# Substitutions in a nanobody against a Pseudomonas Arm DNA-binding domain-containing protein

The target was an Arm DNA-binding domain-containing protein from Pseudomonas.

Target sequence: MVLTNTAVRHARPRAKNYTLPDFDGLALFVNTKGTKSWHFRFSWAGKQPRISLGTYPEIGLRDARALTTVFLRAADNKFTSHVFRNG

Starting nanobody, numbered sequentially along the chain: QVQLVESGGGSVQAGGSLRLSCAASGVSIDDLVMGWFRQAPGKQREFVAAINNRGDYPYYADSVKGRFTITRDNAKNTMYLQMDSLKPEDTAVYYCNAYELFDDGTVGRYWGQGTQVTVSS

In silico complex, binder last:
């Protein structure tokens, strides 16, 4: 599913940590205190690293999506471009 | 230990230019994704710009696009932010930031201490 600005802004804390997925490995992670963090997961060196890019609203949805592209470009420099398409 | 140190901040009149530097020590920036954030008094820190490890894929927040240019010089282990056509709303402490992608799949994250930029009208 693809996130919207409204979904990000209105995400509420729950009893357990949870994630709201976007696409291309980006997700909003919401902890039990209501902190919203941008997590990005990609394939690299046969592994699936997960990066915390920063928090909402420090980084908005559009900027978070663009940051995943910056990271995909860095990963491509270390891996084949096939990693990009399957990431 | 890994350190990022910002420099080049200062005071300038609106329409002026400044160039910020982020010098790294204790790590090579060759494999770092790097960027800039800023925090104005009484406001939350906000994203400004980012650049991939090779320097061929920069990205800018809408508020600075067309006015700011992020670059890197890996031989000098330093990242730069050229700020042109400065406006009073650009007044903030500017922080450099870096992400290190380790071969084992872990990720380090580093911050500088900040450099003050003041733009007067």
């Amino acid at each position: 599913m693809v996130l919207t600005n409204t979904a990000v802004r209105h995400a509420r804390p729950r009893a357990k940590n949870y994630t709201l997925p976007d696409f291309d490995g980006l997700a909003l992670f919401v902890n039990t205190k209501g902190t919203k963090s941008w997590h990005f997961r990609f394939s690299w060196a046969g592994k699936q690293p997960r990066i915390s890019l920063g928090t909402y609203p420090e980084i908005g949805l559009r900027d978070a999506r663009a940051l995943t592209t910056v990271f995909l470009r860095a990963a491509d420099n270390k891996f084949t471009s096939h990693v990009f398409r399957n990431g | 230990q890994v350190q990022l140190v910002e420099s080049g901040g200062g005071s300038v009149q609106a329409g002026g230019s400044l160039r910020l530097s982020c010098a790294a020590s204790g790590v090579s920036i060759d494999d770092l994704v790097m960027g800039w954030f800023r925090q104005a008094p009484g406001k939350q820190r906000e994203f400004v710009a980012a650049i991939n490890n090779r320097g061929d894929y920069p990205y800018y927040a809408d508020s600075v696009k067309g006015r700011f240019t992020i670059t890197r010089d890996n031989a000098k282990n330093t990242m730069y932010l050229q700020m042109d056509s400065l406006k009073p709303e650009d007044t903030a402490v500017y922080y450099c930031n870096a992400y290190e992608l380790f071969d084992d799949g872990t990720v380090g994250r580093y911050w500088g201490q900040g450099t003050q930029v003041t733009v007067s009208s």

All structures and binding outcomes described here were computed, and none was tested by experiment.

## The CDR loops along the target helices and W44

The first trial, D31W in CDR1, was predicted to leave binding about the same. The aspartate had formed a salt bridge with target K78, whereas tryptophan lay against target N77, K78 and S81, perhaps making up in surface what it lost in charge pairing. The starting nanobody remained the template, the best design so far and the basis of the next trial.

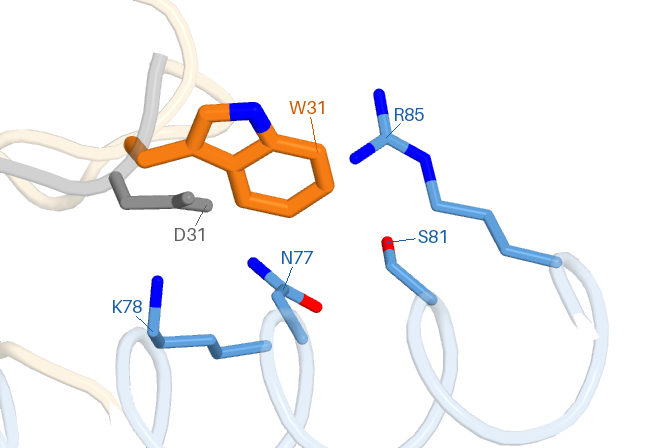
D31W beside target N77, K78 and S81, with the old side chain in gray, the new one in orange and target residues in blue. Each close-up shows one of several predicted models, with close polar atoms joined by dashes; the text counts only contacts that most of the models share.

Y57W, in CDR2, was predicted to be harmless but no help, and was not kept. Both aromatic side chains covered the same helical patch of target T69, V70 and R73.

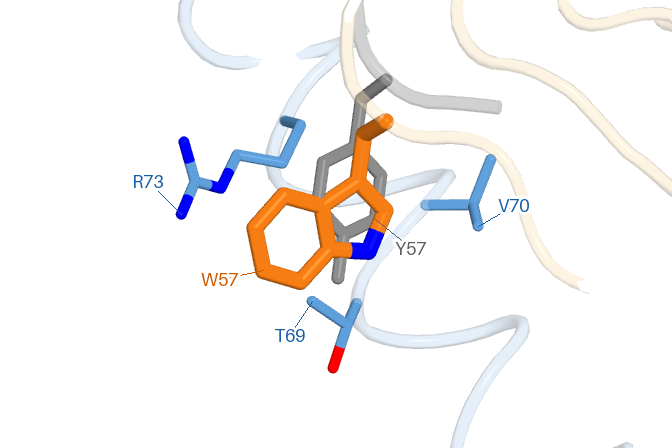
Y57W with target T69, V70 and R73.

F102Y, in CDR3, made no appreciable difference to modelled binding, so the template stood. Phenylalanine had only grazed target W44, and tyrosine made equally marginal contact with target F79.

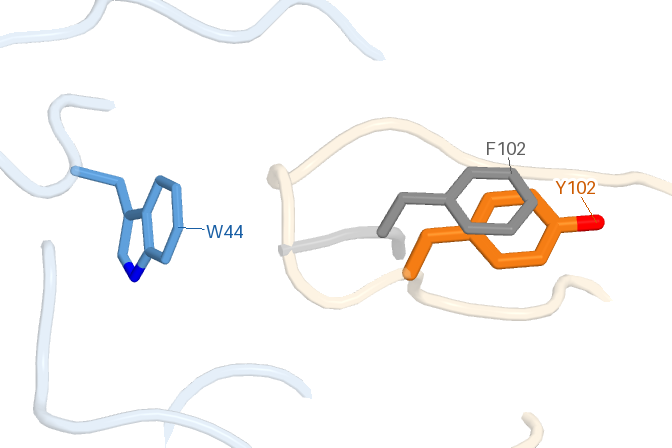
F102Y with target W44.

F102K+D103R was predicted to improve binding and became the template. Binder K102 formed a backbone hydrogen bond to target W44, and binder V107 gained contact with target P49. Position 103 gave up its salt bridge with target K78, and the arginine merely brushed target A45. The gain may therefore have reflected a reseated CDR3 more than new charge pairing, though neither substitution was tested alone.

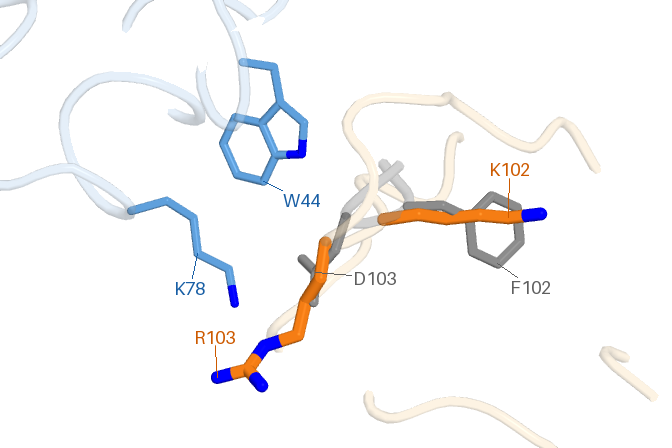
F102K+D103R with target W44 and K78.

## Packing surfaces of CDR2 and CDR3

Y57F made the nanobody less likely to bind, by the model, and was discarded. The ring still rested on target T69, V70 and R73, but the binder's framework residues F37, R45 and F47 lost their interactions with target E58. The local contacts did not explain this distant effect of removing a hydroxyl.

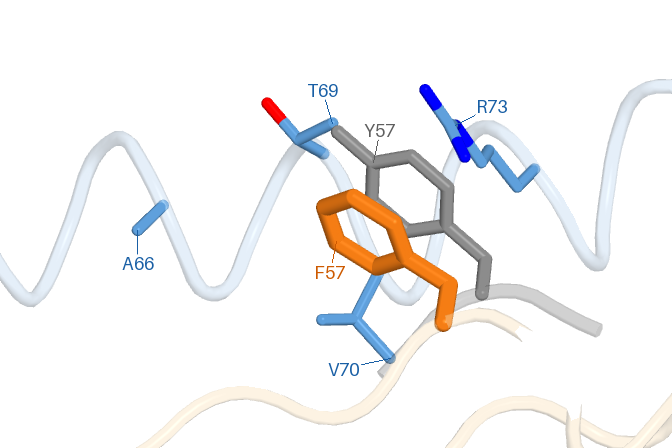
Y57F with target A66, T69, V70 and R73.

K102Y+V107L was predicted to be harmful. Tyrosine lay against target W44 and A75, but the backbone hydrogen bond to W44 disappeared, and leucine failed to keep valine's hold on target P49 and I51. Binder Y99 also lost contact with target I51. The bulkier pair may have displaced CDR3, and the template was retained.

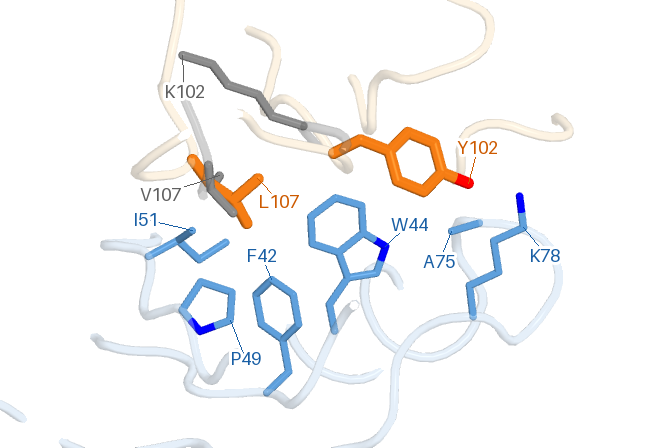
K102Y+V107L with target W44, P49, I51 and A75.

The CDR2 substitution Y59T impaired predicted binding and was dropped. Tyrosine had covered target D63 and A66 and hydrogen-bonded to D63, while threonine touched target A66 and V70. Although it too carries a hydroxyl, threonine was probably too short to reach the carboxylate.

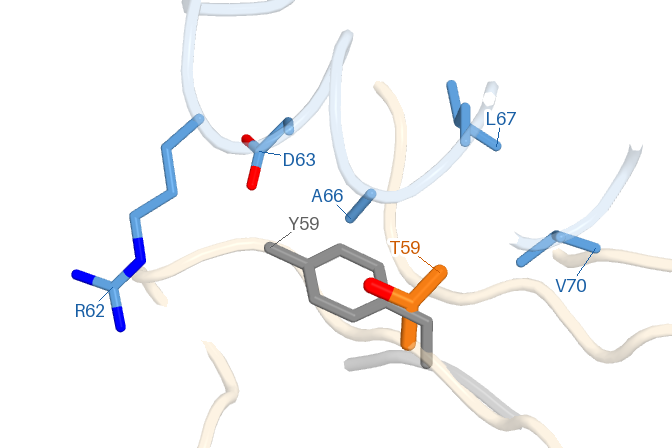
Y59T with target D63, A66 and V70.

With L101T+D104Y in CDR3, modelled binding fell below that of the template. Position 101 exchanged target W44 for F79, while position 104 lost its backbone hydrogen bond to target K47 and found no stable partner. Binder V107 and R109 also lost contacts, suggesting a disturbance along the loop that could not be assigned to either substitution.

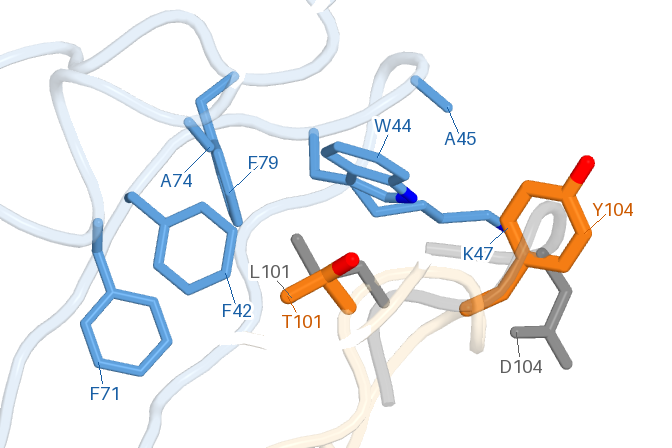
L101T+D104Y with target W44, K47 and F79.

V33I+I51Y, spanning CDR1 and CDR2, was predicted to impair binding and was set aside. Binder I33 kept valine's contact with target F71 and added A74, while position 51 only skimmed target V70 before and after. Binder F37 and N52, however, lost contact with target E58 and R73, respectively, so the added bulk may have shifted the nanobody.

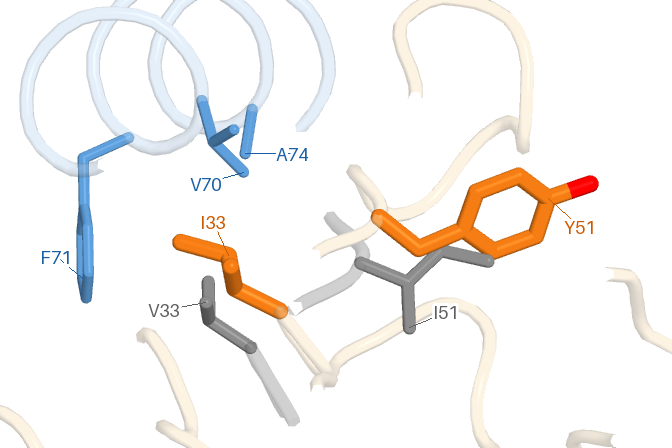
V33I+I51Y with target V70, F71 and A74.

Y57D was harmful in the prediction, leaving the template unchanged. Aspartate formed a salt bridge with target R73 but no longer covered T69 and V70, and some framework contacts with target E58 were lost. A charge pair apparently could not replace the broad face of the ring.

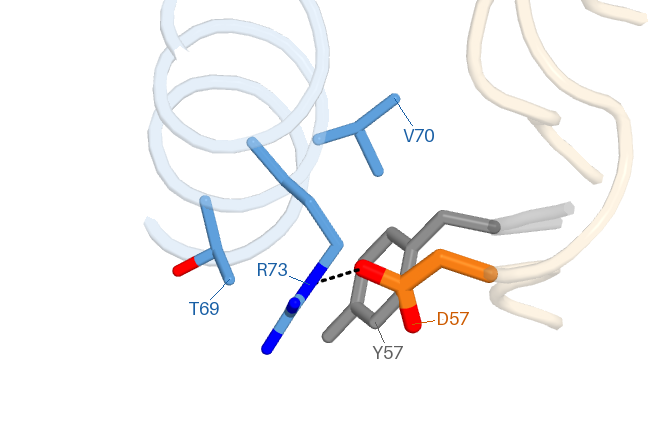
Y57D with target T69, V70 and R73.

## The target strand and the interface margins

D56E+Y99T lowered the modelled likelihood of binding and was not kept. In CDR3, Y99 had rested on target I51 and F71 and hydrogen-bonded to the backbone of target strand residues S52 and L53. Threonine retained only F71, plausibly for lack of reach, and binder F37 and R45 lost their hold on target E58. In CDR2, position 56 went from no stable contact to a glancing one with target N77.

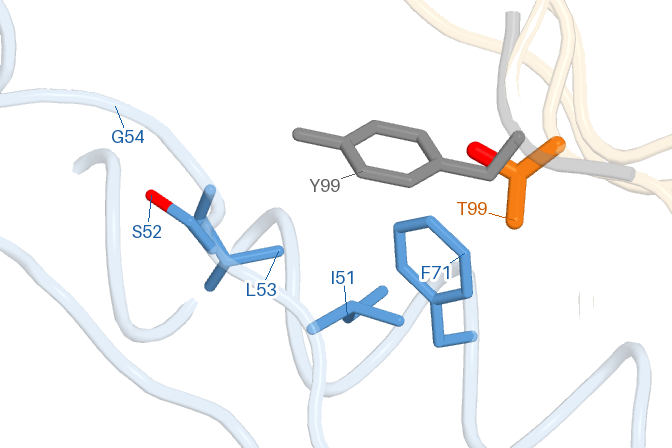
Y99T with target I51, S52, L53 and F71.

R54Y+Y59T, both in CDR2, was predicted to bind less well than the template. Arginine had no lasting partner there, and its replacement only grazed target R73, D76 and N77. Binder T59 again lacked the hydrogen bond to target D63, and framework interactions with target E58 were lost. Since Y59T had been unfavorable alone, it probably contributed here.

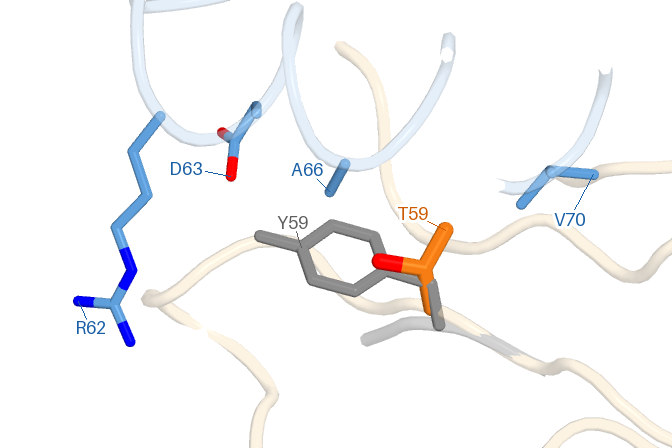
Y59T with target D63, A66 and V70.

R54S+Y99L was predicted to be severely harmful and was discarded. The nanobody could no longer be placed reliably on the target, so new contacts could not be read. Leucine has no side-chain group able to reproduce tyrosine's hydrogen bonds to the target strand, a possible cause that this pair did not isolate.

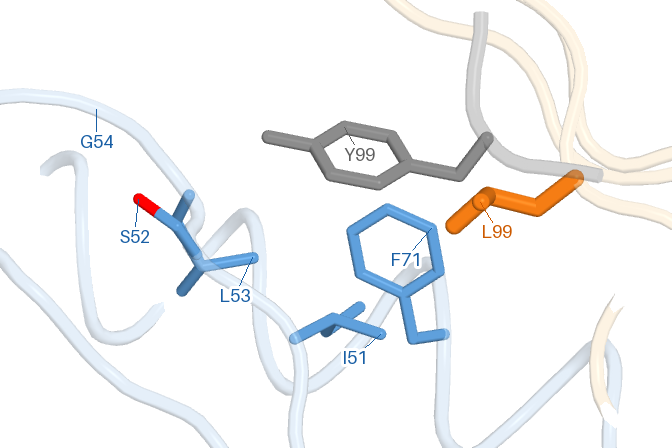
Y99L with target I51, S52, L53 and F71.

L101R made binding far less likely than for the template, by the model. Leucine had lain against target W44, whereas arginine met target F79, and binder V107 lost target P49. Threonine had made the same switch, suggesting that this aromatic-rich region suited a hydrophobic side chain better than a polar or charged one.

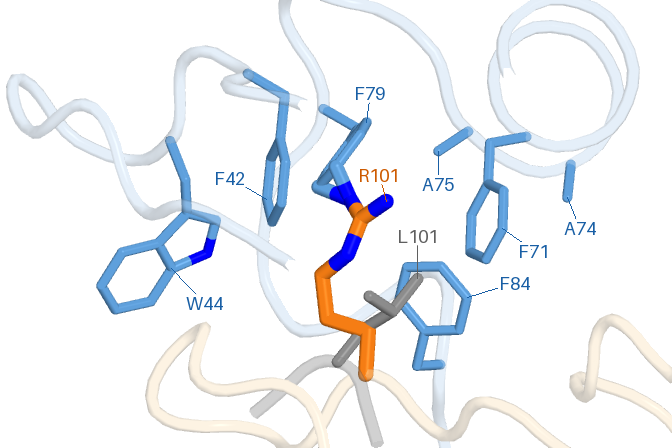
L101R with target F42, W44, F71 and F79.

D30K, in CDR1, was predicted to be neutral and was not adopted. Aspartate had scarcely reached target K78, and lysine made no persistent contact, consistent with a peripheral position. Binder R109 lost its hydrogen bond to the target S52 backbone at no evident cost.

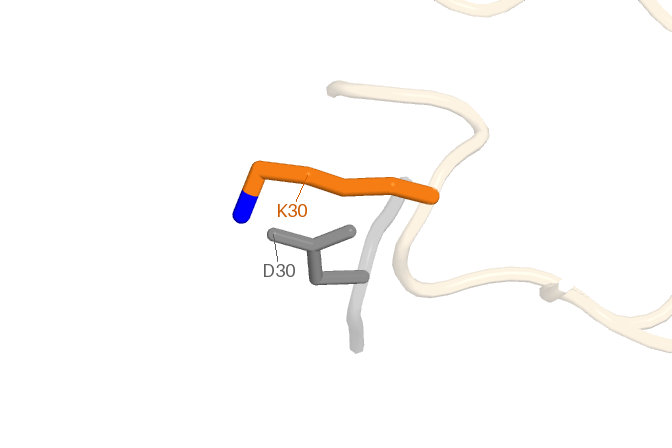
D30K, with no target residue near enough to be drawn.

Y99E+R109H greatly impaired predicted binding and was rejected. Both original CDR3 residues had hydrogen-bonded to the backbone of target S52 and L53, and the variant yielded no trustworthy arrangement of the complex. A carboxylate near the hydrophobic target I51 and F71 may have been costly, but the two effects could not be separated.

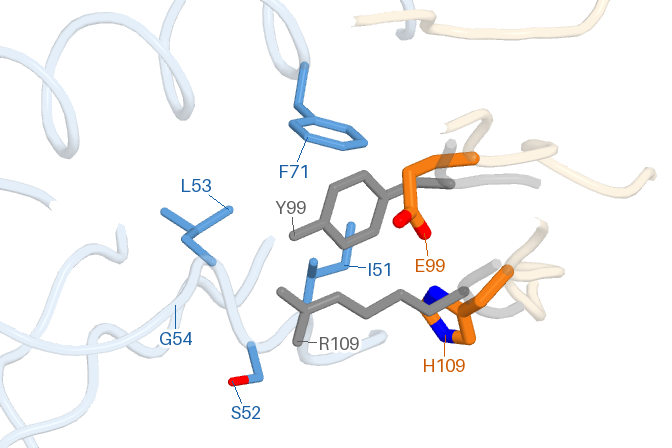
Y99E+R109H with target I51, S52, L53 and F71.

R54Q was predicted to be helpful and was carried into the template. Where arginine had lacked a stable contact, glutamine settled against target N77, and binder N52 and L101 both gained contact with target A74. A shorter, neutral side chain may have fitted more easily beside a helix bearing the positive R73 and K78.

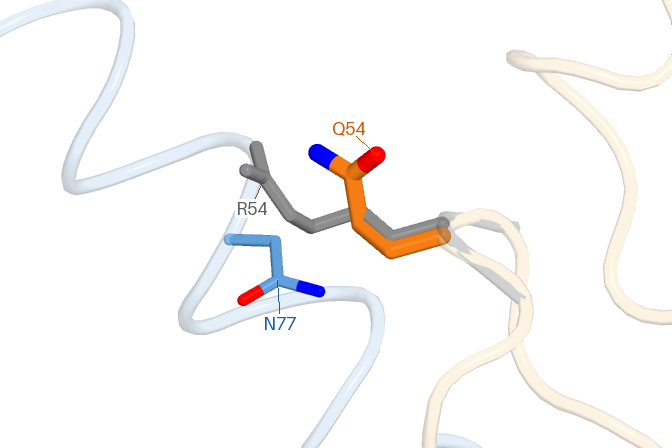
R54Q with target N77.

N52D+Y99H improved predicted binding over that template and was retained. In CDR2, position 52 exchanged contacts with target V70, R73 and A74 for a hydrogen bond to target N77, to which binder N53 also bonded. Histidine kept the contact with target F71 and the hydrogen bond to the S52 backbone, but not the links to I51 and L53, and binder R109 lost its bond to target S52. A polar aromatic ring seemed to preserve the essential role of position 99, although neither substitution could be credited alone.

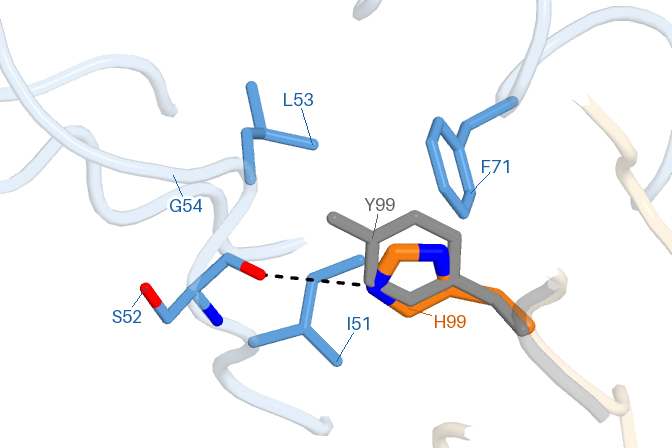
Y99H with target I51, S52, L53 and F71.

## The interface as a whole

The best design carried N52D+R54Q+Y99H+F102K+D103R. Its interface was modelled with confidence, and it was predicted to be far more likely to bind than the starting nanobody.

Final sequence: QVQLVESGGGSVQAGGSLRLSCAASGVSIDDLVMGWFRQAPGKQREFVAAIDNQGDYPYYADSVKGRFTITRDNAKNTMYLQMDSLKPEDTAVYYCNAHELKRDGTVGRYWGQGTQVTVSS

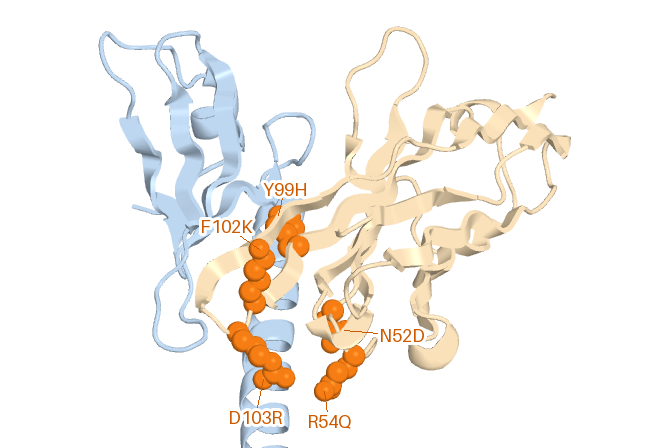
The final complex, with the target in pale blue, the binder in pale orange and side chains that differ from the start as orange spheres.

Along the target helices, the predictions favored tyrosine or tryptophan at binder position 57, tyrosine at 59 to reach target D63, and the polar binder residues D52, N53 and Q54 around target N77. The binder's framework residues F37, R45 and F47 held target E58, and every variant seen to lose those contacts fared worse.

In CDR3, the predictions favored an aromatic residue capable of hydrogen bonding at 99, facing the target strand and F71, and hydrophobic leucine at 101 against target F42, W44 and A74. They also favored the binder's K102 and R103 pair, backbone hydrogen bonds from 102 and 104 to target W44 and K47, and a compact valine at 107 against target P49 and I51. They argued against phenylalanine or aspartate at 57, threonine at 59 and especially arginine at 101, and, on the evidence of paired substitutions only, against non-aromatic residues at 99.